# Mutating a minibinder against a Leptospira ImmA/IrrE family metallo-endopeptidase

The target was an ImmA/IrrE family metallo-endopeptidase from Leptospira.

Target sequence: MRGRKNPEAIAENLLREFPSLQKLPIAVEKIIEKKGIDLHITELPSDISGILNVENKQYSIFVQESHHEHRQRFTMAHELGHFLIHHPETTHIDRKSYFRSPLSSTALDREEIEANRFAAAILMPKEMVEQEVKKFIETYGDDIIDTEEDNNPLITSLATKFKVSPAAMMLRLQNLEILDGF

Starting binder: MSKFKKIRKFFRENADKLIKENIDKKSPDEVADMILSKYVKENPEAGQDVIWLARDVAHKGMKKLYKKYKKKQ

Predicted structure:
């Protein structure tokens, strides 16, 4: 099942499948439920953010309860991405261990990149982000956007509406080329 | 300096050196991952959502920088 290559399109199609969920914030937990996946926010070892568990063809997502709600939502979306794109036959564990061998696991890296792109796209859908940016500029003018400040009003306003962290929203805006990247 | 500006500055400051050292040896994605690994070591408080998203931005940015350096070569 490897090789599904357009996570942005997969997220867009998923939202069209559930029209009642096309409102902000995106109810990713309801999408998970409708896909027949059990969702558990529970205590996990401190280095684990999330788990996509596969047992007897039943999928469960476990999310670290100690994380902030916005980070939890991103983890939910990330694991849902693995379910939809990669269809894993074995349990997948997401550790905070980017340091292990960052240069040695290209195939696993591709799956993680795809899951990350899906998570960003489902939580911060391109068209909805573009609409909210347009509305913000029409209301406040483009001269109040300051990408160099920690409390950038565009970023904080959108992060609140989409229920994601300000850092996640900033990076999405950079990825969409609405803000300058690295 | 904002956290967002610090991340951008961090990547840009490390990119020139690592590209010069690795342009004939490593892909742009590999060099971007080297920079991200260093960032994570120096910023252990960074959340996994931030790390996941920053990787994609870094990969795109490094591909652009590689093209610029190859044109100068």
């Amino acid at each position: 099942m490897r090789g599904r290559k357009n996570p942005e399109a997969i997220a867009e199609n998923l939202l069209r499948e559930f029209p009642s969920l096309q409102k902000l914030p995106i109810a990713v937990e309801k999408i998970i439920e409708k896909k027949g996946i059990d969702l558990h926010i529970t205590e996990l070892p401190s280095d684990i953010s999330g788990i996509l568990n596969v047992e007897n063809k039943q999928y469960s997502i476990f999310v670290q309860e100690s994380h902030h709600e916005h980070r939890q939502r991103f983890t939910m979306a990330h694991e849902l991405g693995h379910f939809l794109i990669h269809h894993p036959e074995t349990t997948h564990i997401d550790r905070k261990s980017y340091f292990r061998s960052p240069l040695s696991s290209t195939a696993l890296d591709r799956e993680e990149i795809e899951a990350n792109r899906f998570a960003a796209a489902i939580l911060m859908p391109k068209e909805m982000v573009e609409q909210e940016v347009k509305k913000f500029i029409e209301t406040y003018g483009d001269d109040i956007i300051d990408t160099e400040e920690d409390n950038n009003p565009l970023i904080t306003s959108l992060a609140t509406k989409f229920k994601v962290s300000p850092a996640a929203m900033m990076l999405r805006l950079q990825n969409l080329e609405i803000l300058d990247g690295f | 300096m904002s956290k967002f500006k610090k991340i951008r500055k961090f990547f840009r400051e490390n990119a020139d050196k690592l590209i010069k050292e690795n342009i004939d040896k490593k892909s742009p994605d590999e060099v971007a991952d080297m920079i991200l690994s260093k960032y994570v070591k120096e910023n252990p408080e960074a959340g996994q959502d931030v790390i996941w998203l920053a990787r994609d931005v870094a990969h795109k940015g490094m591909k652009k920088l590689y093209k610029k350096y190859k044109k100068k070569q």

All structures and outcomes were computed rather than measured, with each effect judged by comparing predicted interfaces.

## 1. D49E and V50F

In helix 3 of the starting binder, the first reference, D49 touched target F74 and hydrogen-bonded to target S165, while V50 lay against target A167. With D49E and V50F together, the variant was more likely to bind, by the model, and became the reference. E49 kept target F74 but lost the hydrogen bond, and F50 reached target L171. The larger ring may have covered more hydrophobic surface, though this comparison could not separate the mutations.

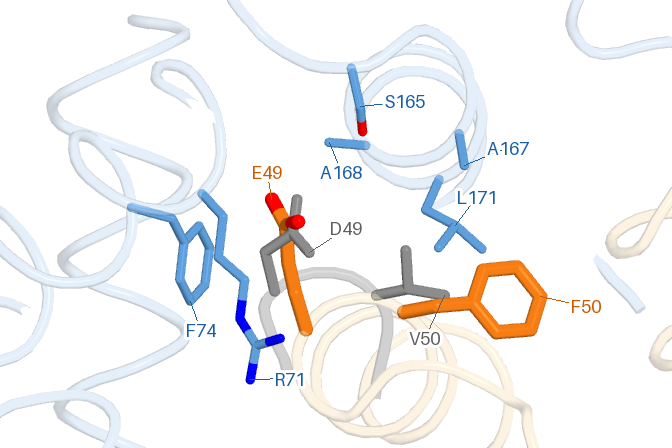
D49E and V50F near target F74, S165, A167 and L171, with old side chains gray, new ones orange and target residues blue. The close-ups each come from a single predicted structure, whose polar contacts are dashed; only those that persist from model to model count as bonds in the text.

## 2. R12P

R12P replaced a helix 1 arginine that only grazed target G181 and F182. Predicted binding was essentially unchanged, and the reference stood. P12 had no lasting target contact, suggesting that this position contributed little.

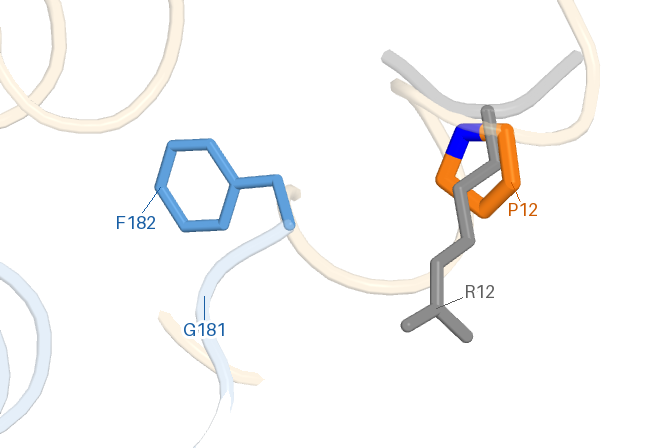
R12P beside target G181 and F182.

## 3. R55F

Before mutation to phenylalanine, R55 in helix 3 formed a salt bridge with target D109 and rested against target F99 and I113. The variant was expected to be a weaker binder and was set aside. F55 retained only target I113, and a neutral ring probably could not make up for the lost charge pair.

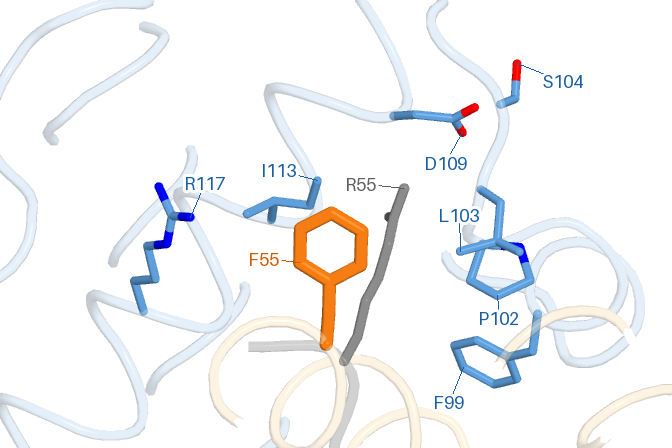
R55F with target F99, D109 and I113.

## 4. W52K

W52K exchanged a helix 3 tryptophan that leaned on target E112 and N116. The model made this variant far more likely to bind, and it became the reference. K52 formed a salt bridge with target D94 and touched target Y98 and N116, while binder E49 gained a hydrogen bond to target S165. A flexible, positive side chain plausibly suited this polar, acidic patch better than a bulky ring.

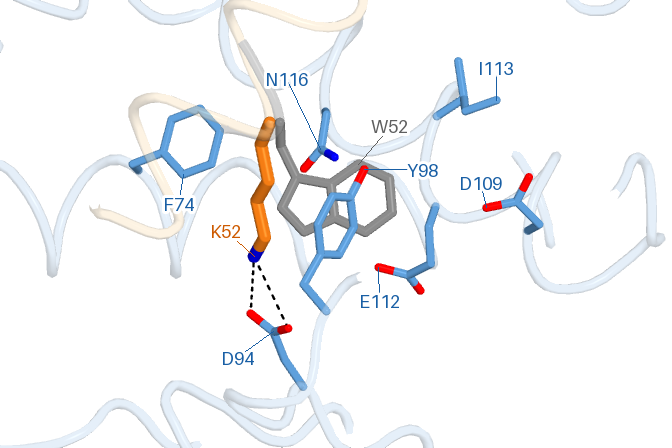
W52K among target D94, Y98, E112 and N116.

## 5. F4N

F4, in helix 1, touched target D150, A167, M170 and L171 before it was changed to asparagine. A stronger binder was expected, so F4N joined the reference. N4 stayed against target A167 and M170 and hydrogen-bonded to the A167 backbone. Binder K5 also gained a salt bridge with target E149. The small amide may have let the helix settle while satisfying a backbone group that phenylalanine could not.

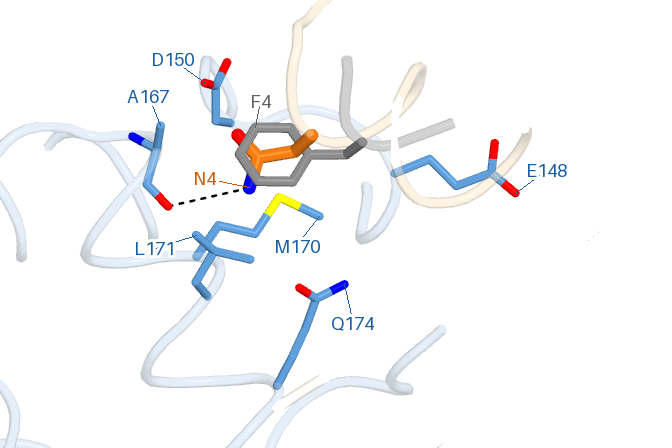
F4N near target D150, A167, M170 and L171.

## 6. E49D

E49D restored the starting aspartate in helix 3, where glutamate had been touching target F74. By the model, binding became less likely, and E49 stayed. D49 touched both R71 and F74 of the target, so the contacts did not explain the decline. The result did suggest that D49E had contributed to the gain in the first variant.

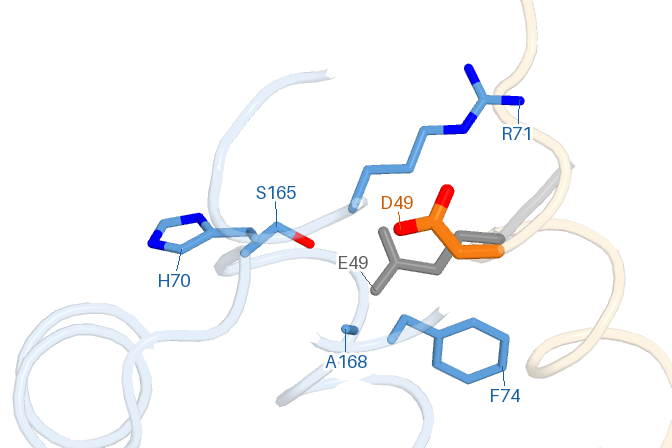
E49D beside target R71, F74 and S165.

## 7. R8Y

R8Y removed a helix 1 arginine that paired with target E148, hydrogen-bonded to the backbone of target G181 and lay against target F182. The variant was expected to be a much weaker binder than the reference and was dropped. Y8 still touched target G181 and F182 but made neither polar interaction. Binder N4 also lost its hydrogen bond, and binder K5 its salt bridge, so arginine may have positioned this whole end of the helix.

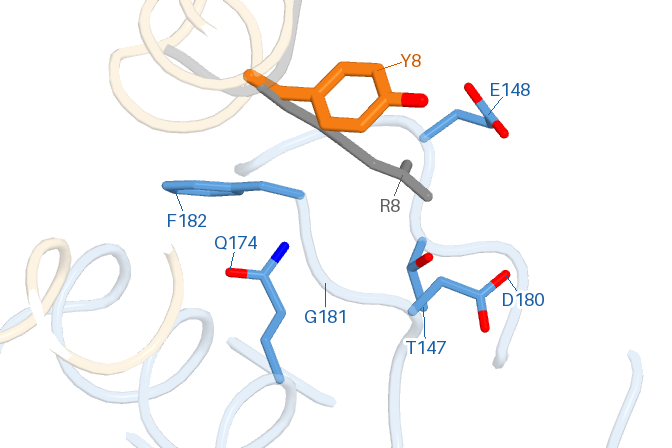
R8Y with target E148, G181 and F182.

## 8. D56Y

In helix 3, D56 sat against target R117 in a salt bridge until tyrosine replaced it. Modelled binding became far less likely, and the reference kept D56. The variant could not be placed reliably on the target, leaving its contacts unknown. Loss of the negative charge, added bulk or both could have been responsible.

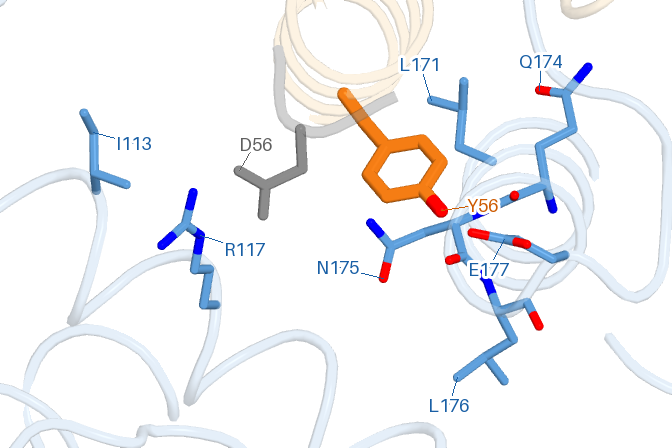
D56Y laid onto the reference pose, near target I113, R117 and N175.

## 9. A54L

A54L enlarged a helix 3 alanine that nestled against target L171 and F182. The prediction was for a weaker binder, so alanine was retained. L54 kept both partners, but binder N4 lost its hold on target A167 as the binder's N-terminus made new hydrogen bonds to target E148 and D150. The extra volume may have shifted helix 1.

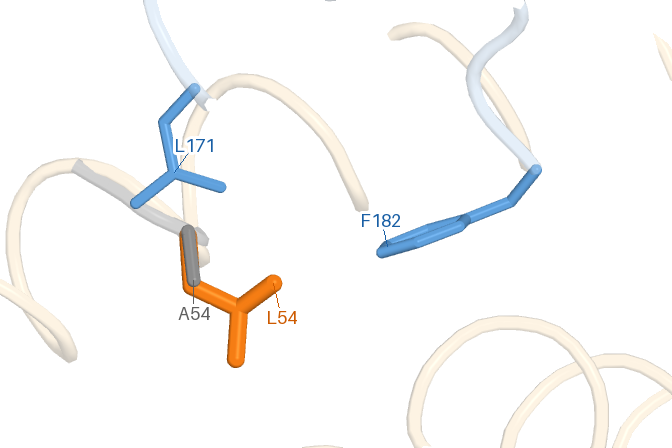
A54L against target L171 and F182.

## 10. N4Y

N4Y put a ring back in helix 1, where asparagine touched target M170 and hydrogen-bonded to the backbone of target A167. This variant was much less likely to bind than the reference, by the model, and was not kept. Y4 touched target M170, Q174 and F182 and hydrogen-bonded to Q174, but left A167. Together with F4N, this suggested that the site preferred a small polar group to an aromatic one.

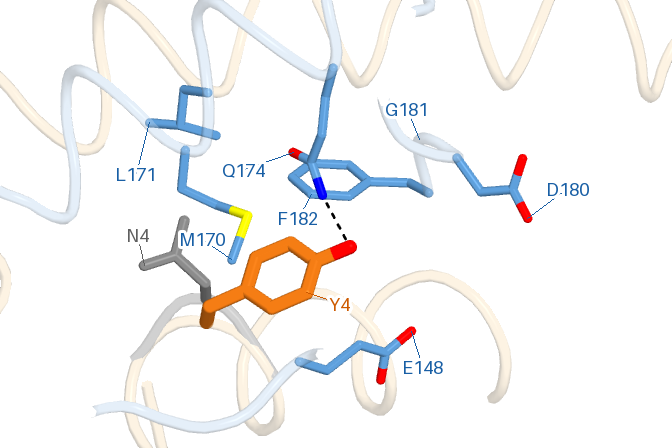
N4Y among target M170, Q174 and F182.

## 11. E30N and R55M

E30N changed a helix 2 residue with no stable target contact, and R55M changed the arginine that paired with target D109 and touched target I113. The pair was expected to weaken binding, and neither was carried forward. N30 made no stable contact either, while M55 kept target I113 without the salt bridge. That loss echoed R55F, although a cost from E30N could not be excluded.

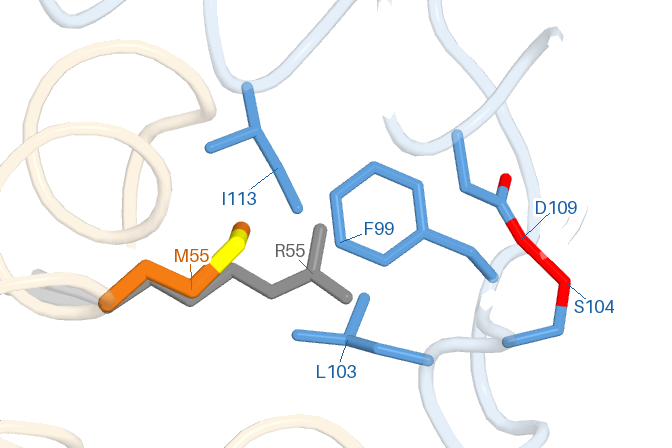
R55M near target D109 and I113.

## 12. I51W

I51W introduced tryptophan at a helix 3 position that had no consistent contact with the target. A far weaker binder was predicted, and the reference was unchanged. No dependable pose emerged, so contacts offered no explanation. The large ring might have disturbed the binder's own packing or crowded the interface.

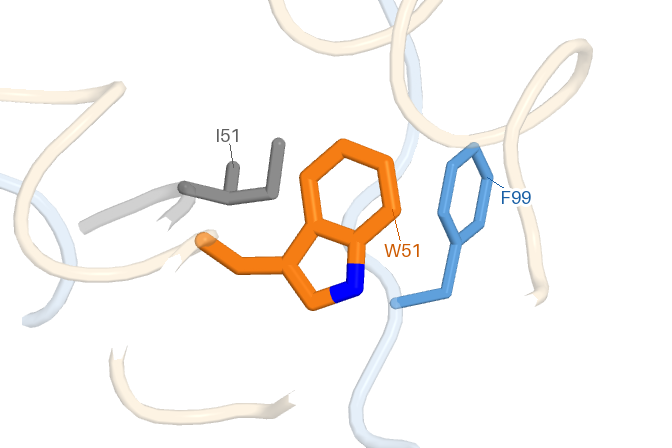
I51W with target F99.

## 13. A54K

A54K placed lysine where the binder's alanine met target L171 and F182. The model rated the variant much less likely to bind, and A54 again remained. Its position on the target was too uncertain to assign contacts. Since leucine had also fared worse, space was probably limited, and burying a charge between hydrophobic residues may have added to the cost.

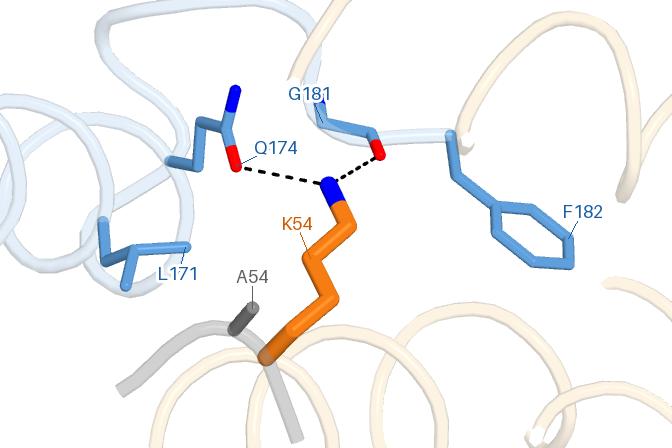
A54K beside target L171, Q174 and F182.

## 14. R8V

R8V shortened the helix 1 side chain that engaged target E148, G181 and F182. Expected binding fell far below that of the reference, which kept R8. V8 touched only target F182, and the polar links from binder N4 and K5 disappeared again. Both valine and tyrosine preserved contact with F182, so arginine's charge and hydrogen bonding were probably what mattered.

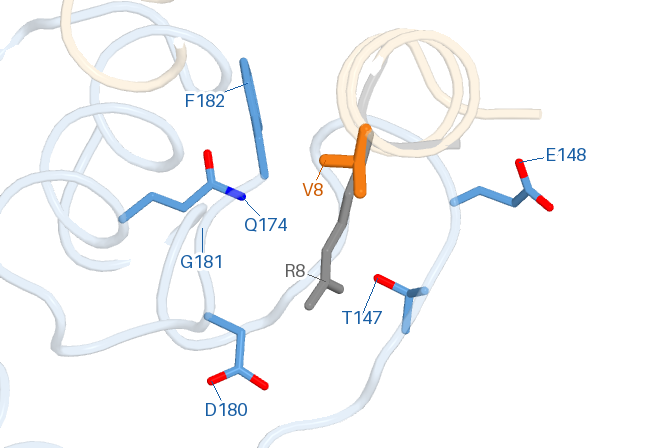
R8V near target E148, G181 and F182.

## 15. S2D and R55L

S2D altered an N-terminal loop serine hydrogen-bonded to target E149, while R55L replaced the helix 3 partner of target D109 and I113. Together they made binding far less likely, by the model, and both were discarded. D2 hydrogen-bonded to the backbone of target D150 but sat close to its negative charge. L55 touched target L103 and I113 without a salt bridge, and binder K5 lost its own. Repulsion and lost charge pairs may both have contributed, but neither mutation was tested alone.

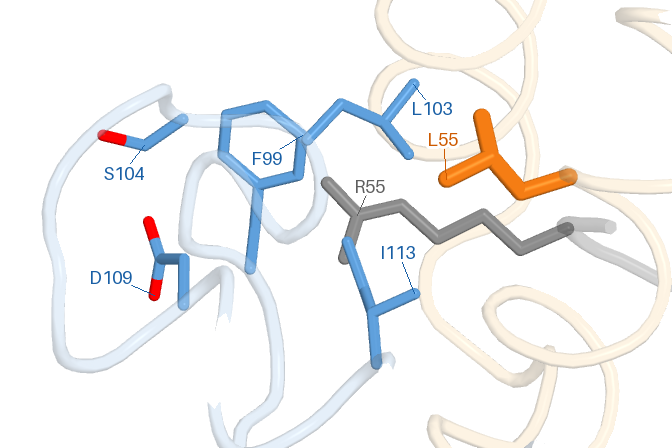
R55L with target L103, D109 and I113.

## The best design and what the predictions favored

Variant 5, carrying F4N, D49E, V50F and W52K, was the best overall and was expected to be a far stronger binder than the start.

Final binder: MSKNKKIRKFFRENADKLIKENIDKKSPDEVADMILSKYVKENPEAGQEFIKLARDVAHKGMKKLYKKYKKKQ

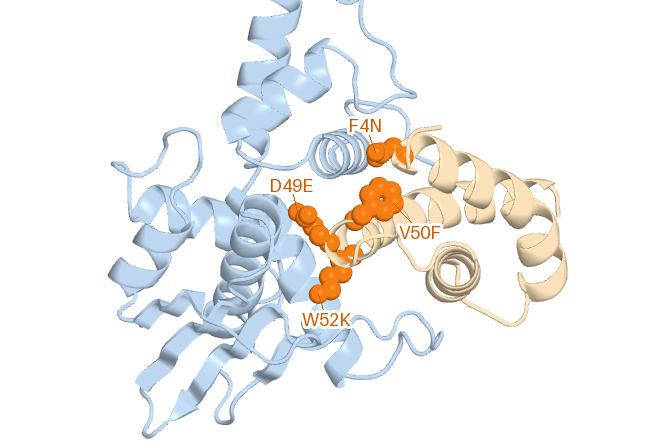
The final complex, with the target pale blue, the binder pale orange and side chains that differ from the start as orange spheres.

The confidently modelled interface rested mainly on binder helices 1 and 3. Binder I7, F11, A54, V57 and A58 gathered around target F182, while binder F50, L53, A54 and V57 covered target L171. Within this hydrophobic center, the predictions favored a small residue at position 54. Most of the others were never varied, and F50 was never tested alone.

Around that center, the predictions favored complementary charges: binder R8 for target E148, binder R55 for target D109 and binder D56 for target R117. They also preferred a small hydrogen-bonding residue at binder position 4, glutamate over aspartate at 49, and lysine over tryptophan at 52. In the final model K52 touched target F74 and N116 without the bridge to target D94, so its advantage may not have depended on that pair.

The predictions argued against aromatic rings at binder position 4, added bulk at 51 or 54, and neutral replacements at 8, 55 or 56. Less certainly, they disfavored an acidic residue next to target D150.